Nanobody side chains against a bacterial HPt domain

The surface this nanobody covers is a mostly helical face of a bacterial HPt domain-containing protein. It combines nonpolar side chains, glycines that leave the backbone exposed, and scattered charges. Every structure and binding outcome here is computed, and none is measured.

Target sequence: MKYSVVIDRDLEDLIPGFLQKRQEDINAIVTAADSKDSETIRVIGHTLKGIGGGYGFDRITELGAAIEQAGKQQEPVRARELAQELKQYLEVVEICYE

Starting nanobody: DVQLVESGGGLVQPGGSLRLSCAASGFTFRIITMGWFRQAPGKEREFIGAIEVAFNTPFYAVSEKGRFTISRDNSKNTLYLQMNSLRPEDTAVYYCAALALRAFDYSASLYWGQGTLVTVSS

Numbering runs sequentially along each chain, without an antibody scheme. Residues belong to the binder unless marked as the target's. Of the three binding loops, CDR1 starts beside target I51 and Y55, CDR2 reaches target K21 and R22, and CDR3 lies over target L11 and G54. Each round changes the template, meaning the best design so far.

Does R30Y+I32L+F55W+L99G hurt or help predicted binding? It hurts greatly, and the template stays. In the template, I32 rests against target I51, F55 against target D25 and T47, and L99 against target L11, G54 and Y55, while R30 grazes target H46 and G50. The variant cannot be placed reliably. Losing the leucine side chain is a plausible cause, but no change is isolated.

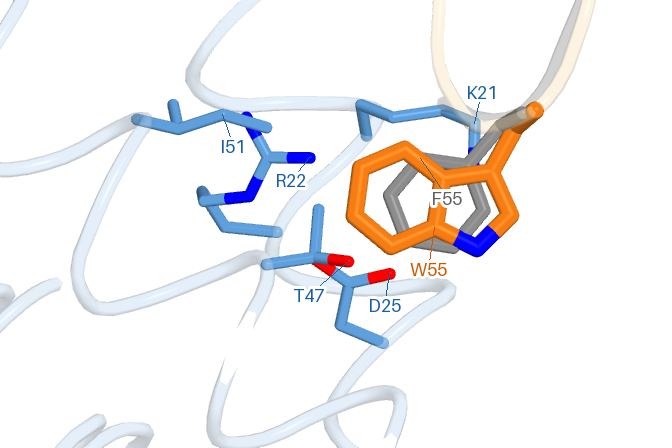
F55W, with the variant laid onto the earlier pose, shows the old side chain in gray, the new in orange, and target residues including D25 and T47 in blue. The close-ups each come from a single predicted structure, whose polar contacts are dashed; a bond that most other predictions lack is treated as absent in the text.

Is S107R enhancing, neutral or detrimental for predicted affinity? Enhancing, and it enters the template. This CDR3 serine has no lasting partner. Arginine reaches target D58 to form a salt bridge, lies against target G56 and hydrogen-bonds to the backbone of target G53. Neighboring A108 gains a backbone-to-backbone hydrogen bond with target G54. A long, positive side chain appears to suit this acidic, glycine-rich corner.

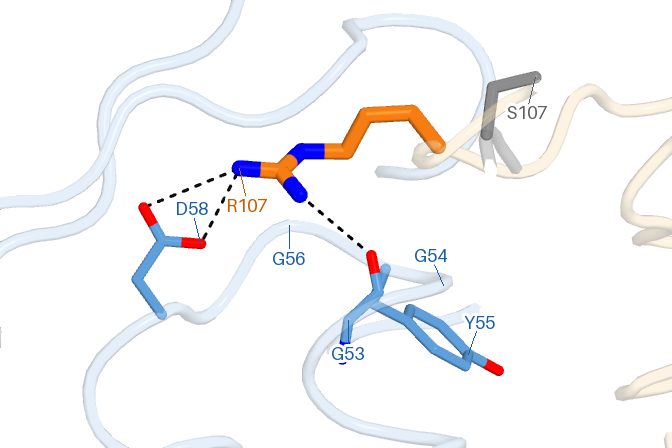
S107R is shown with target G53, G54, G56 and D58.

Does F55P undermine the template's modelled binding? No, it keeps pace, though it is not adopted. The CDR2 phenylalanine covers target D25, T47 and I51, whereas proline has no regular contact. E52 picks up target I51, and F59 loses target K21. The ring at 55 seems dispensable despite all it touches.

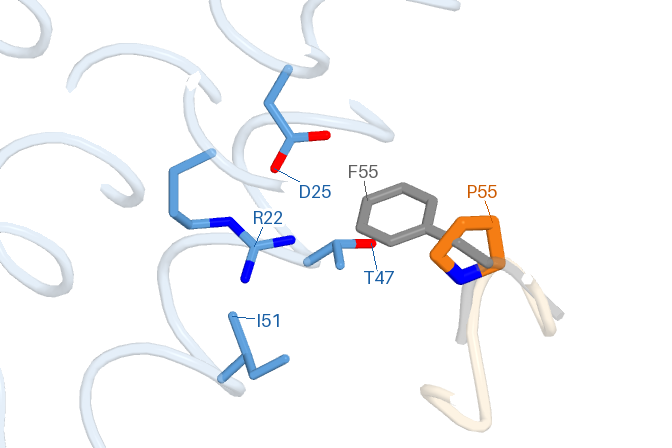
F55P is shown with target R22, D25, T47 and I51.

Is T57S expected to hurt or help binding? It helps, and is carried forward. Both side chains offer a hydroxyl from CDR2 that hydrogen-bonds to target K21. With serine, the backbone of P58 also bonds to that lysine. Removing threonine's methyl group may let the loop settle around it.

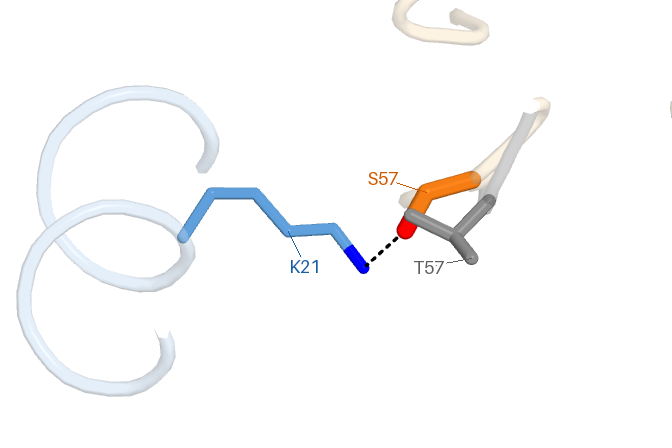
T57S is shown beside target K21.

How does R107Y affect computed affinity? It is detrimental, so arginine stays. Tyrosine still lies against target G56, but the salt bridge to target D58 and the hydrogen bond to target G53 disappear. Bulk apparently cannot replace arginine's charged tip.

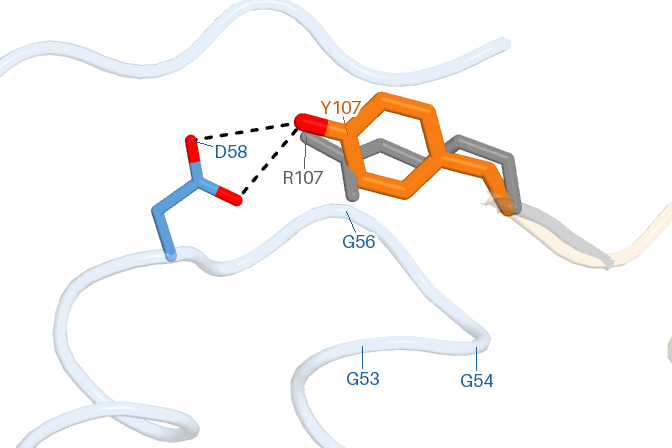
R107Y is shown with target G53, G54, G56 and D58.

Does Y106R undermine what the template is predicted to do well? No, it holds level, and the template is unchanged. This CDR3 tyrosine only brushes target G53 and G54, and arginine only brushes the first of them, so little is lost or gained.

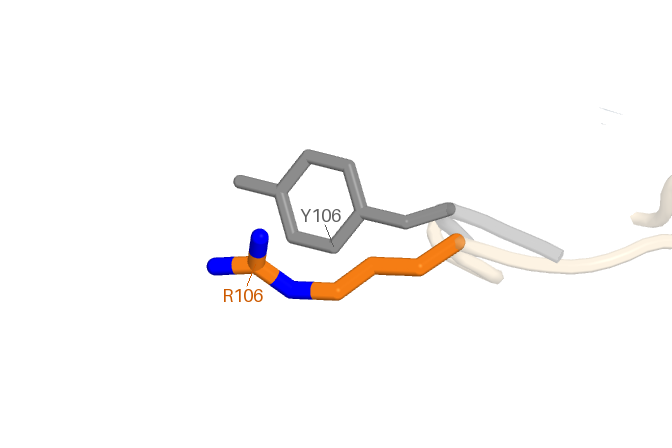
Y106R is shown with no target residue close enough to draw.

Does Y106M hurt or help modelled binding? Neither, and tyrosine remains. Methionine trades a faint touch on target G53 and G54 for one on target G53 alone. In this template, position 106 seems to tolerate quite different side chains.

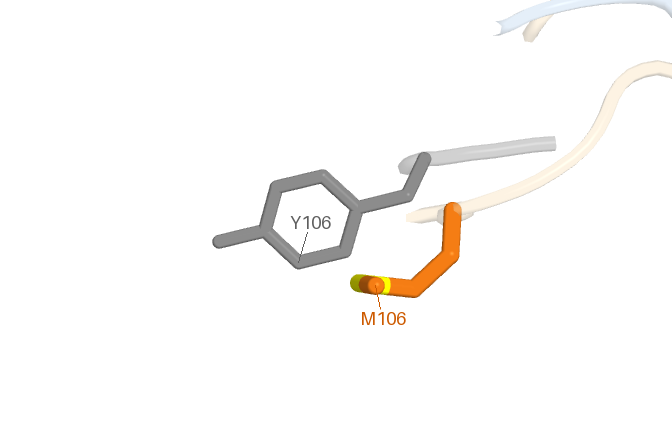
Y106M appears alone, with no target residue within drawing range.

Is E52A+L99T+Y106L+R107G enhancing, neutral or detrimental for predicted affinity? Strongly detrimental, and it is dropped. No dependable bound arrangement emerges. The changes remove the charges that pair E52 with target R22 and R107 with target D58, shorten the side chain meeting target L11 and Y55, and replace the lightly engaged Y106. Their separate costs cannot be told apart.

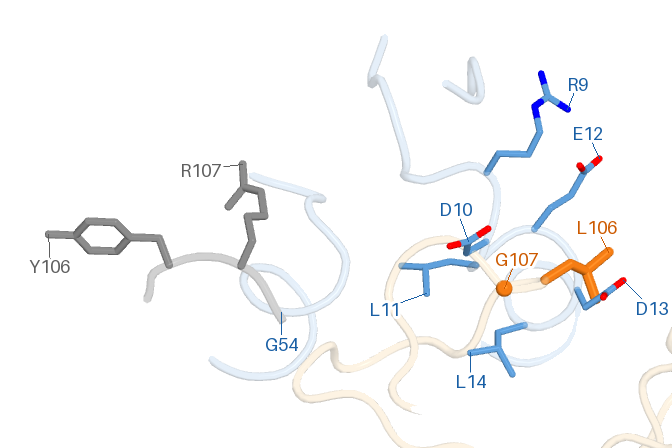
R107G+Y106L, with the variant laid onto the earlier pose, is shown with target R9 through L14 and G54.

Does S57A undermine the template's computed binding? Yes, and serine stays. Alanine has no hydroxyl to bond with target K21, and the P58 backbone bond to that lysine goes too. Taken with the threonine comparison, this suggests that position 57 needs both a hydroxyl and a small size.

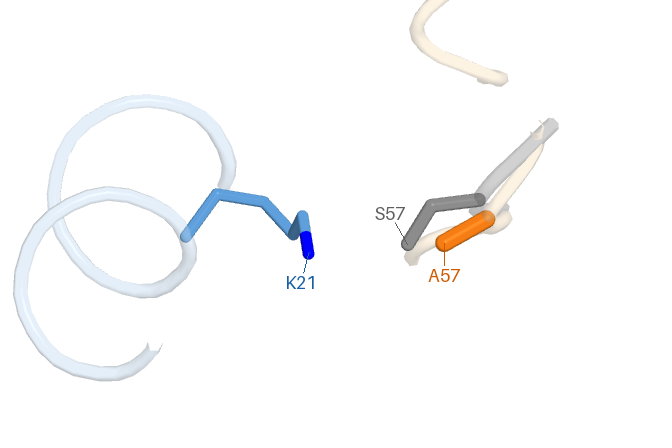
S57A is shown beside target K21.

Is I32V predicted to hurt or help binding? It hurts, so isoleucine is kept. Either CDR1 side chain sits against target I51, but with valine, R107 loses its hydrogen bond to the backbone of target G53. Being one carbon shorter may alter how the binder seats, although the local contact does not explain the loss.

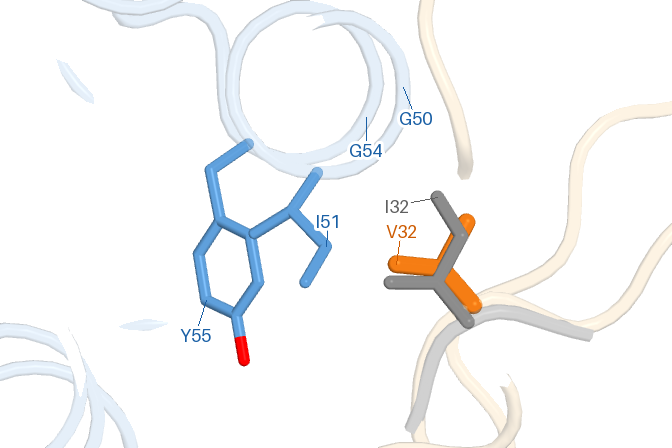
I32V is shown with target G50, I51, G54 and Y55.

What is the effect of E52D on modelled affinity? Detrimental, and glutamate remains. Aspartate keeps the salt bridge from CDR2 to target R22 but no longer lies along target K21, which also loses its bond to P58. New contacts of I32 with target Y55 and F59 with target F18 do not compensate. Length seems to matter even when charge is preserved.

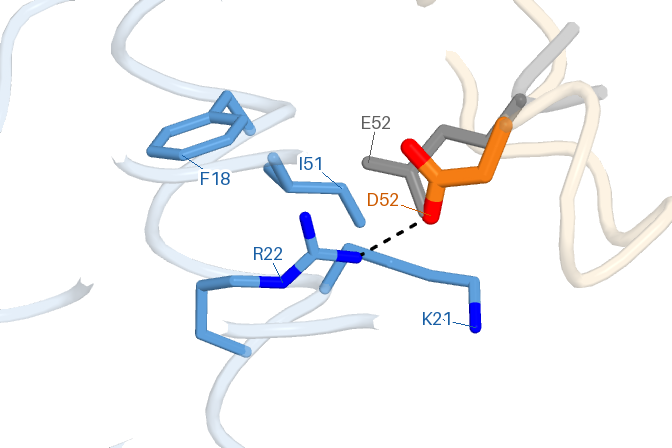
E52D is shown with target F18, K21, R22 and I51.

Does F55A+A103P+D105G+Y106R undermine the template's predicted binding? No, it builds on it, and all four changes are carried forward. R106 now forms a salt bridge with target D58, where tyrosine only skimmed the surface. Alanine at 55 gives up target T47, while I32 gains target Y55 and E52 gains target I51. Positions 103 and 105 in CDR3 have no lasting contact before or after. Since Y106R alone is neutral, the proline and glycine may reshape the loop to aim the arginine, but no single change can take the credit.

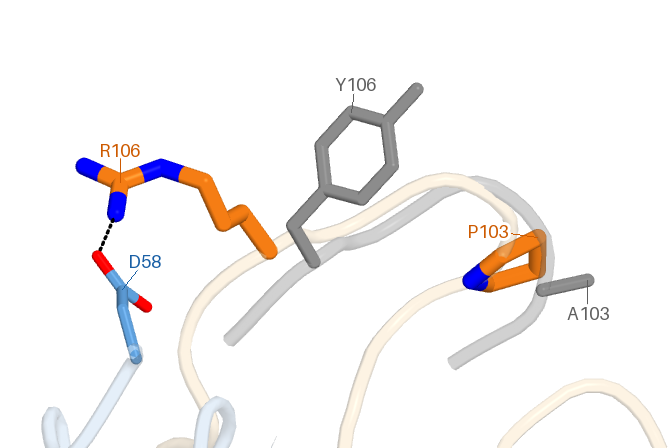
Y106R+A103P is shown with target D58.

Does R30G+V53I+L99Y+A108P hurt or help computed binding? It hurts, and is set aside. Glycine loses R30's hydrogen bond to the backbone of target G50, and proline, lacking an amide hydrogen, loses A108's bond to target G54. Y99 keeps target L11 and Y55 and bonds to target G54 itself, while position 53 stays out of contact. The binder shifts, gaining target F18 and P16 but breaking the links of F37, P58 and R106 to target D13, K21 and D58, respectively. The cause may be shared.

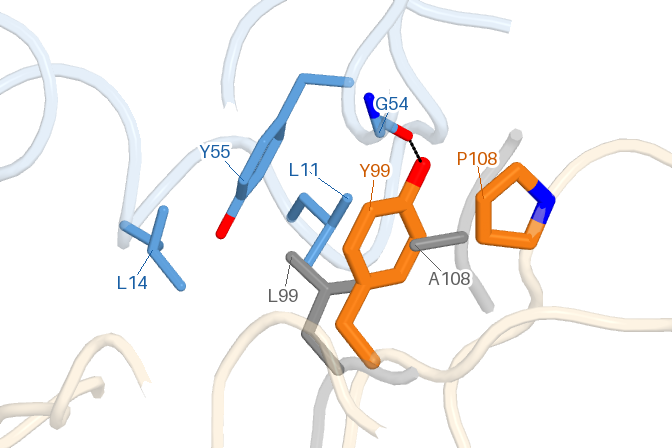
L99Y+A108P is shown with target L11, L14, G54 and Y55.

Is I32H+T33M+L99W+R107L enhancing, neutral or detrimental for expected affinity? Severely detrimental, so the template stands. Histidine only grazes target I51 and G54, where isoleucine fits closely. Methionine touches target Y55 without T33's hydrogen bond, and tryptophan at 99 trades target Y55 for target L14. Leucine cannot make R107's polar bonds. The binder again shifts, and neither 106 nor 107 now pairs with target D58. Several losses probably add up.

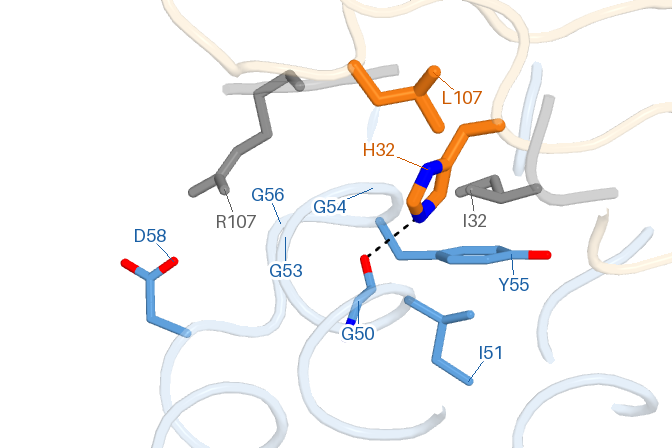
R107L+I32H is shown with target I51, G53, G54, Y55 and D58.

Does L99D undermine the template's modelled binding? Yes, badly, and leucine stays. L99 nestles against target L11 and Y55, whereas the aspartate variant has no trustworthy placement. Burying a charge among nonpolar groups means stripping away its water, which likely explains why one change costs so much.

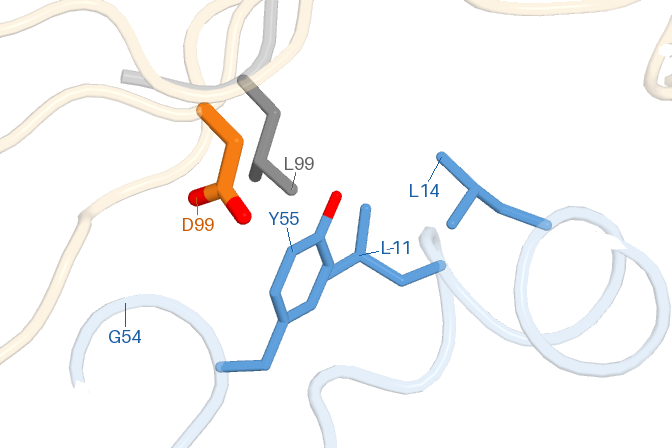
L99D is shown with target L11, L14, G54 and Y55.

Is F59Q expected to hurt or help binding? It hurts, and is not kept. The CDR2 ring spans target L14, G17 and K21. Glutamine meets target G17 and Q20 and hydrogen-bonds to target E24, but S57 and P58 release target K21, and R106 releases target D58. The flat ring seems to support the surrounding interface in a way the new polar bond cannot.

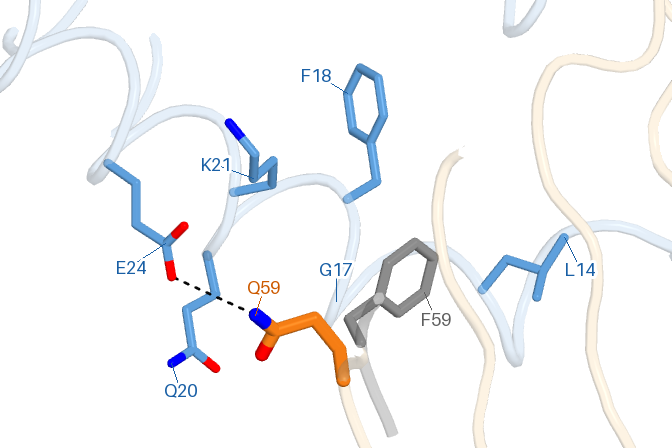
F59Q is shown with target L14, G17, Q20, K21 and E24.

How does A54L+S57A+F59Y+R107G affect predicted affinity? It is highly detrimental, and the template holds. Leucine at 54 sits more firmly on target T47, but alanine loses target K21, tyrosine loses target L14, and glycine loses arginine's bonds to target G53 and D58. T33 also stops bonding to target Y55, despite added packing elsewhere on target L14 and G17. S57A is harmful alone in an earlier round, so it probably contributes.

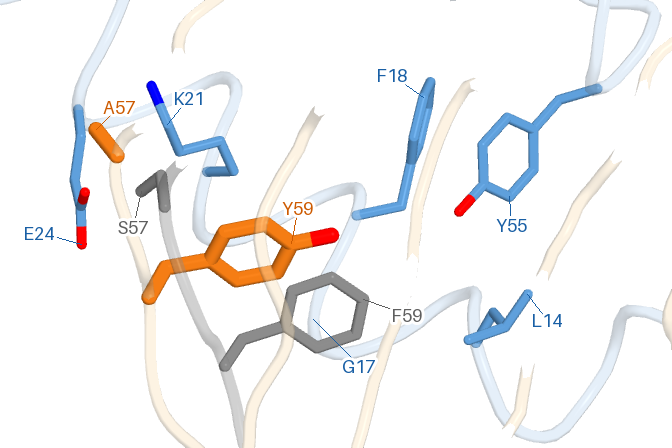
F59Y+S57A is shown with target L14, G17, F18 and K21.

Does R107Q undermine the template's computed binding? Yes, and arginine remains. Glutamine keeps contact with target G56 but bonds to neither target G53 nor target D58, and I32 slips off target Y55. As with tyrosine, an uncharged side chain seems insufficient, even with R106 next door.

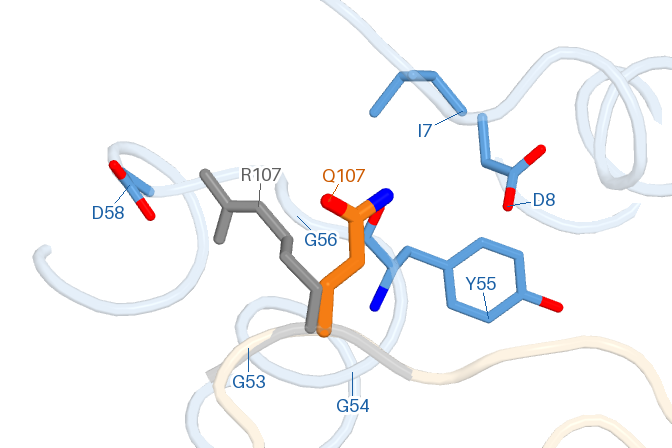
R107Q is shown with target G53, Y55, G56 and D58.

Does A50L hurt or help predicted binding? It hurts, so alanine stays. Leucine turns a glancing touch between CDR2 and target L14 into a full contact. However, F59 moves from target K21 toward target P16 and Q20, and P58 loses its bond to that lysine. The extra bulk may displace better-placed neighbors.

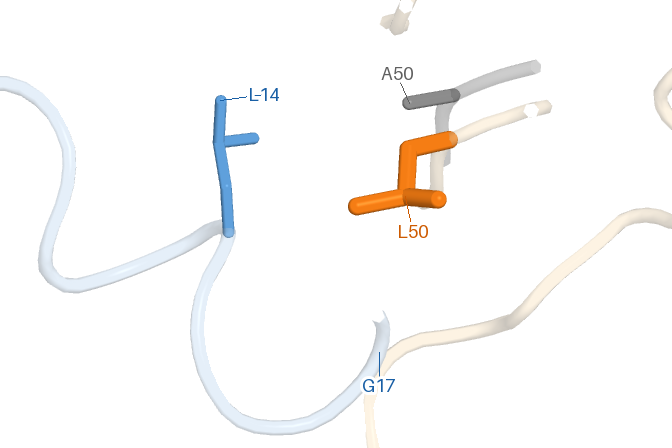
A50L is shown with target L14 and G17.

The best design overall comes from round 12 and carries F55A+T57S+A103P+D105G+Y106R+S107R. It is predicted to bind far better than the start, with a confidently modelled interface.

Final sequence: DVQLVESGGGLVQPGGSLRLSCAASGFTFRIITMGWFRQAPGKEREFIGAIEVAANSPFYAVSEKGRFTISRDNSKNTLYLQMNSLRPEDTAVYYCAALALRPFGRRASLYWGQGTLVTVSS

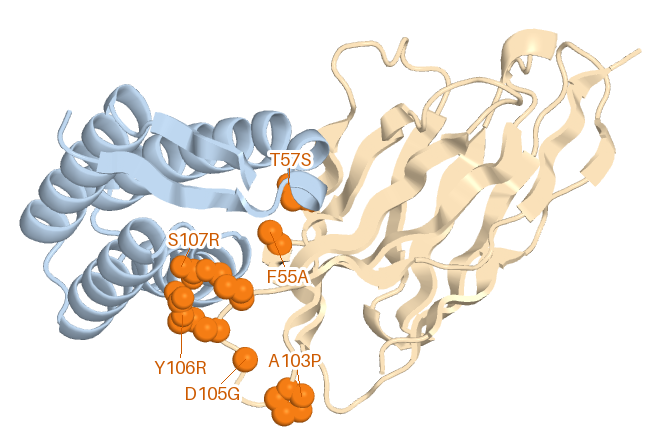
The whole final complex shows the target in pale blue, the binder in pale orange, and side chains that differ from the start as orange spheres.

Against this target, the predictions favor a nonpolar center of well-matched size: leucine at 99 against target L11 and Y55, isoleucine at 32 against target I51, and phenylalanine at 59 across target L14, G17 and K21. Framework F37 and F47 cover target D13, and L110 meets target L11, though these three are never varied.

Around that center, they favor polar groups with the proper reach: glutamate at 52 for target R22, serine at 57 with the P58 backbone for target K21, and arginine at 107 for target D58, joined by arginine at 106 in the altered loop. R30, T33 and A108 add hydrogen bonds whose individual worth is untested, while position 55 can do without a large side chain.

They disfavor a negative charge at 99, shorter side chains at 32 and 52, an uncharged residue at 107, loss of the hydroxyl at 57 or the ring at 59, and extra bulk at 50.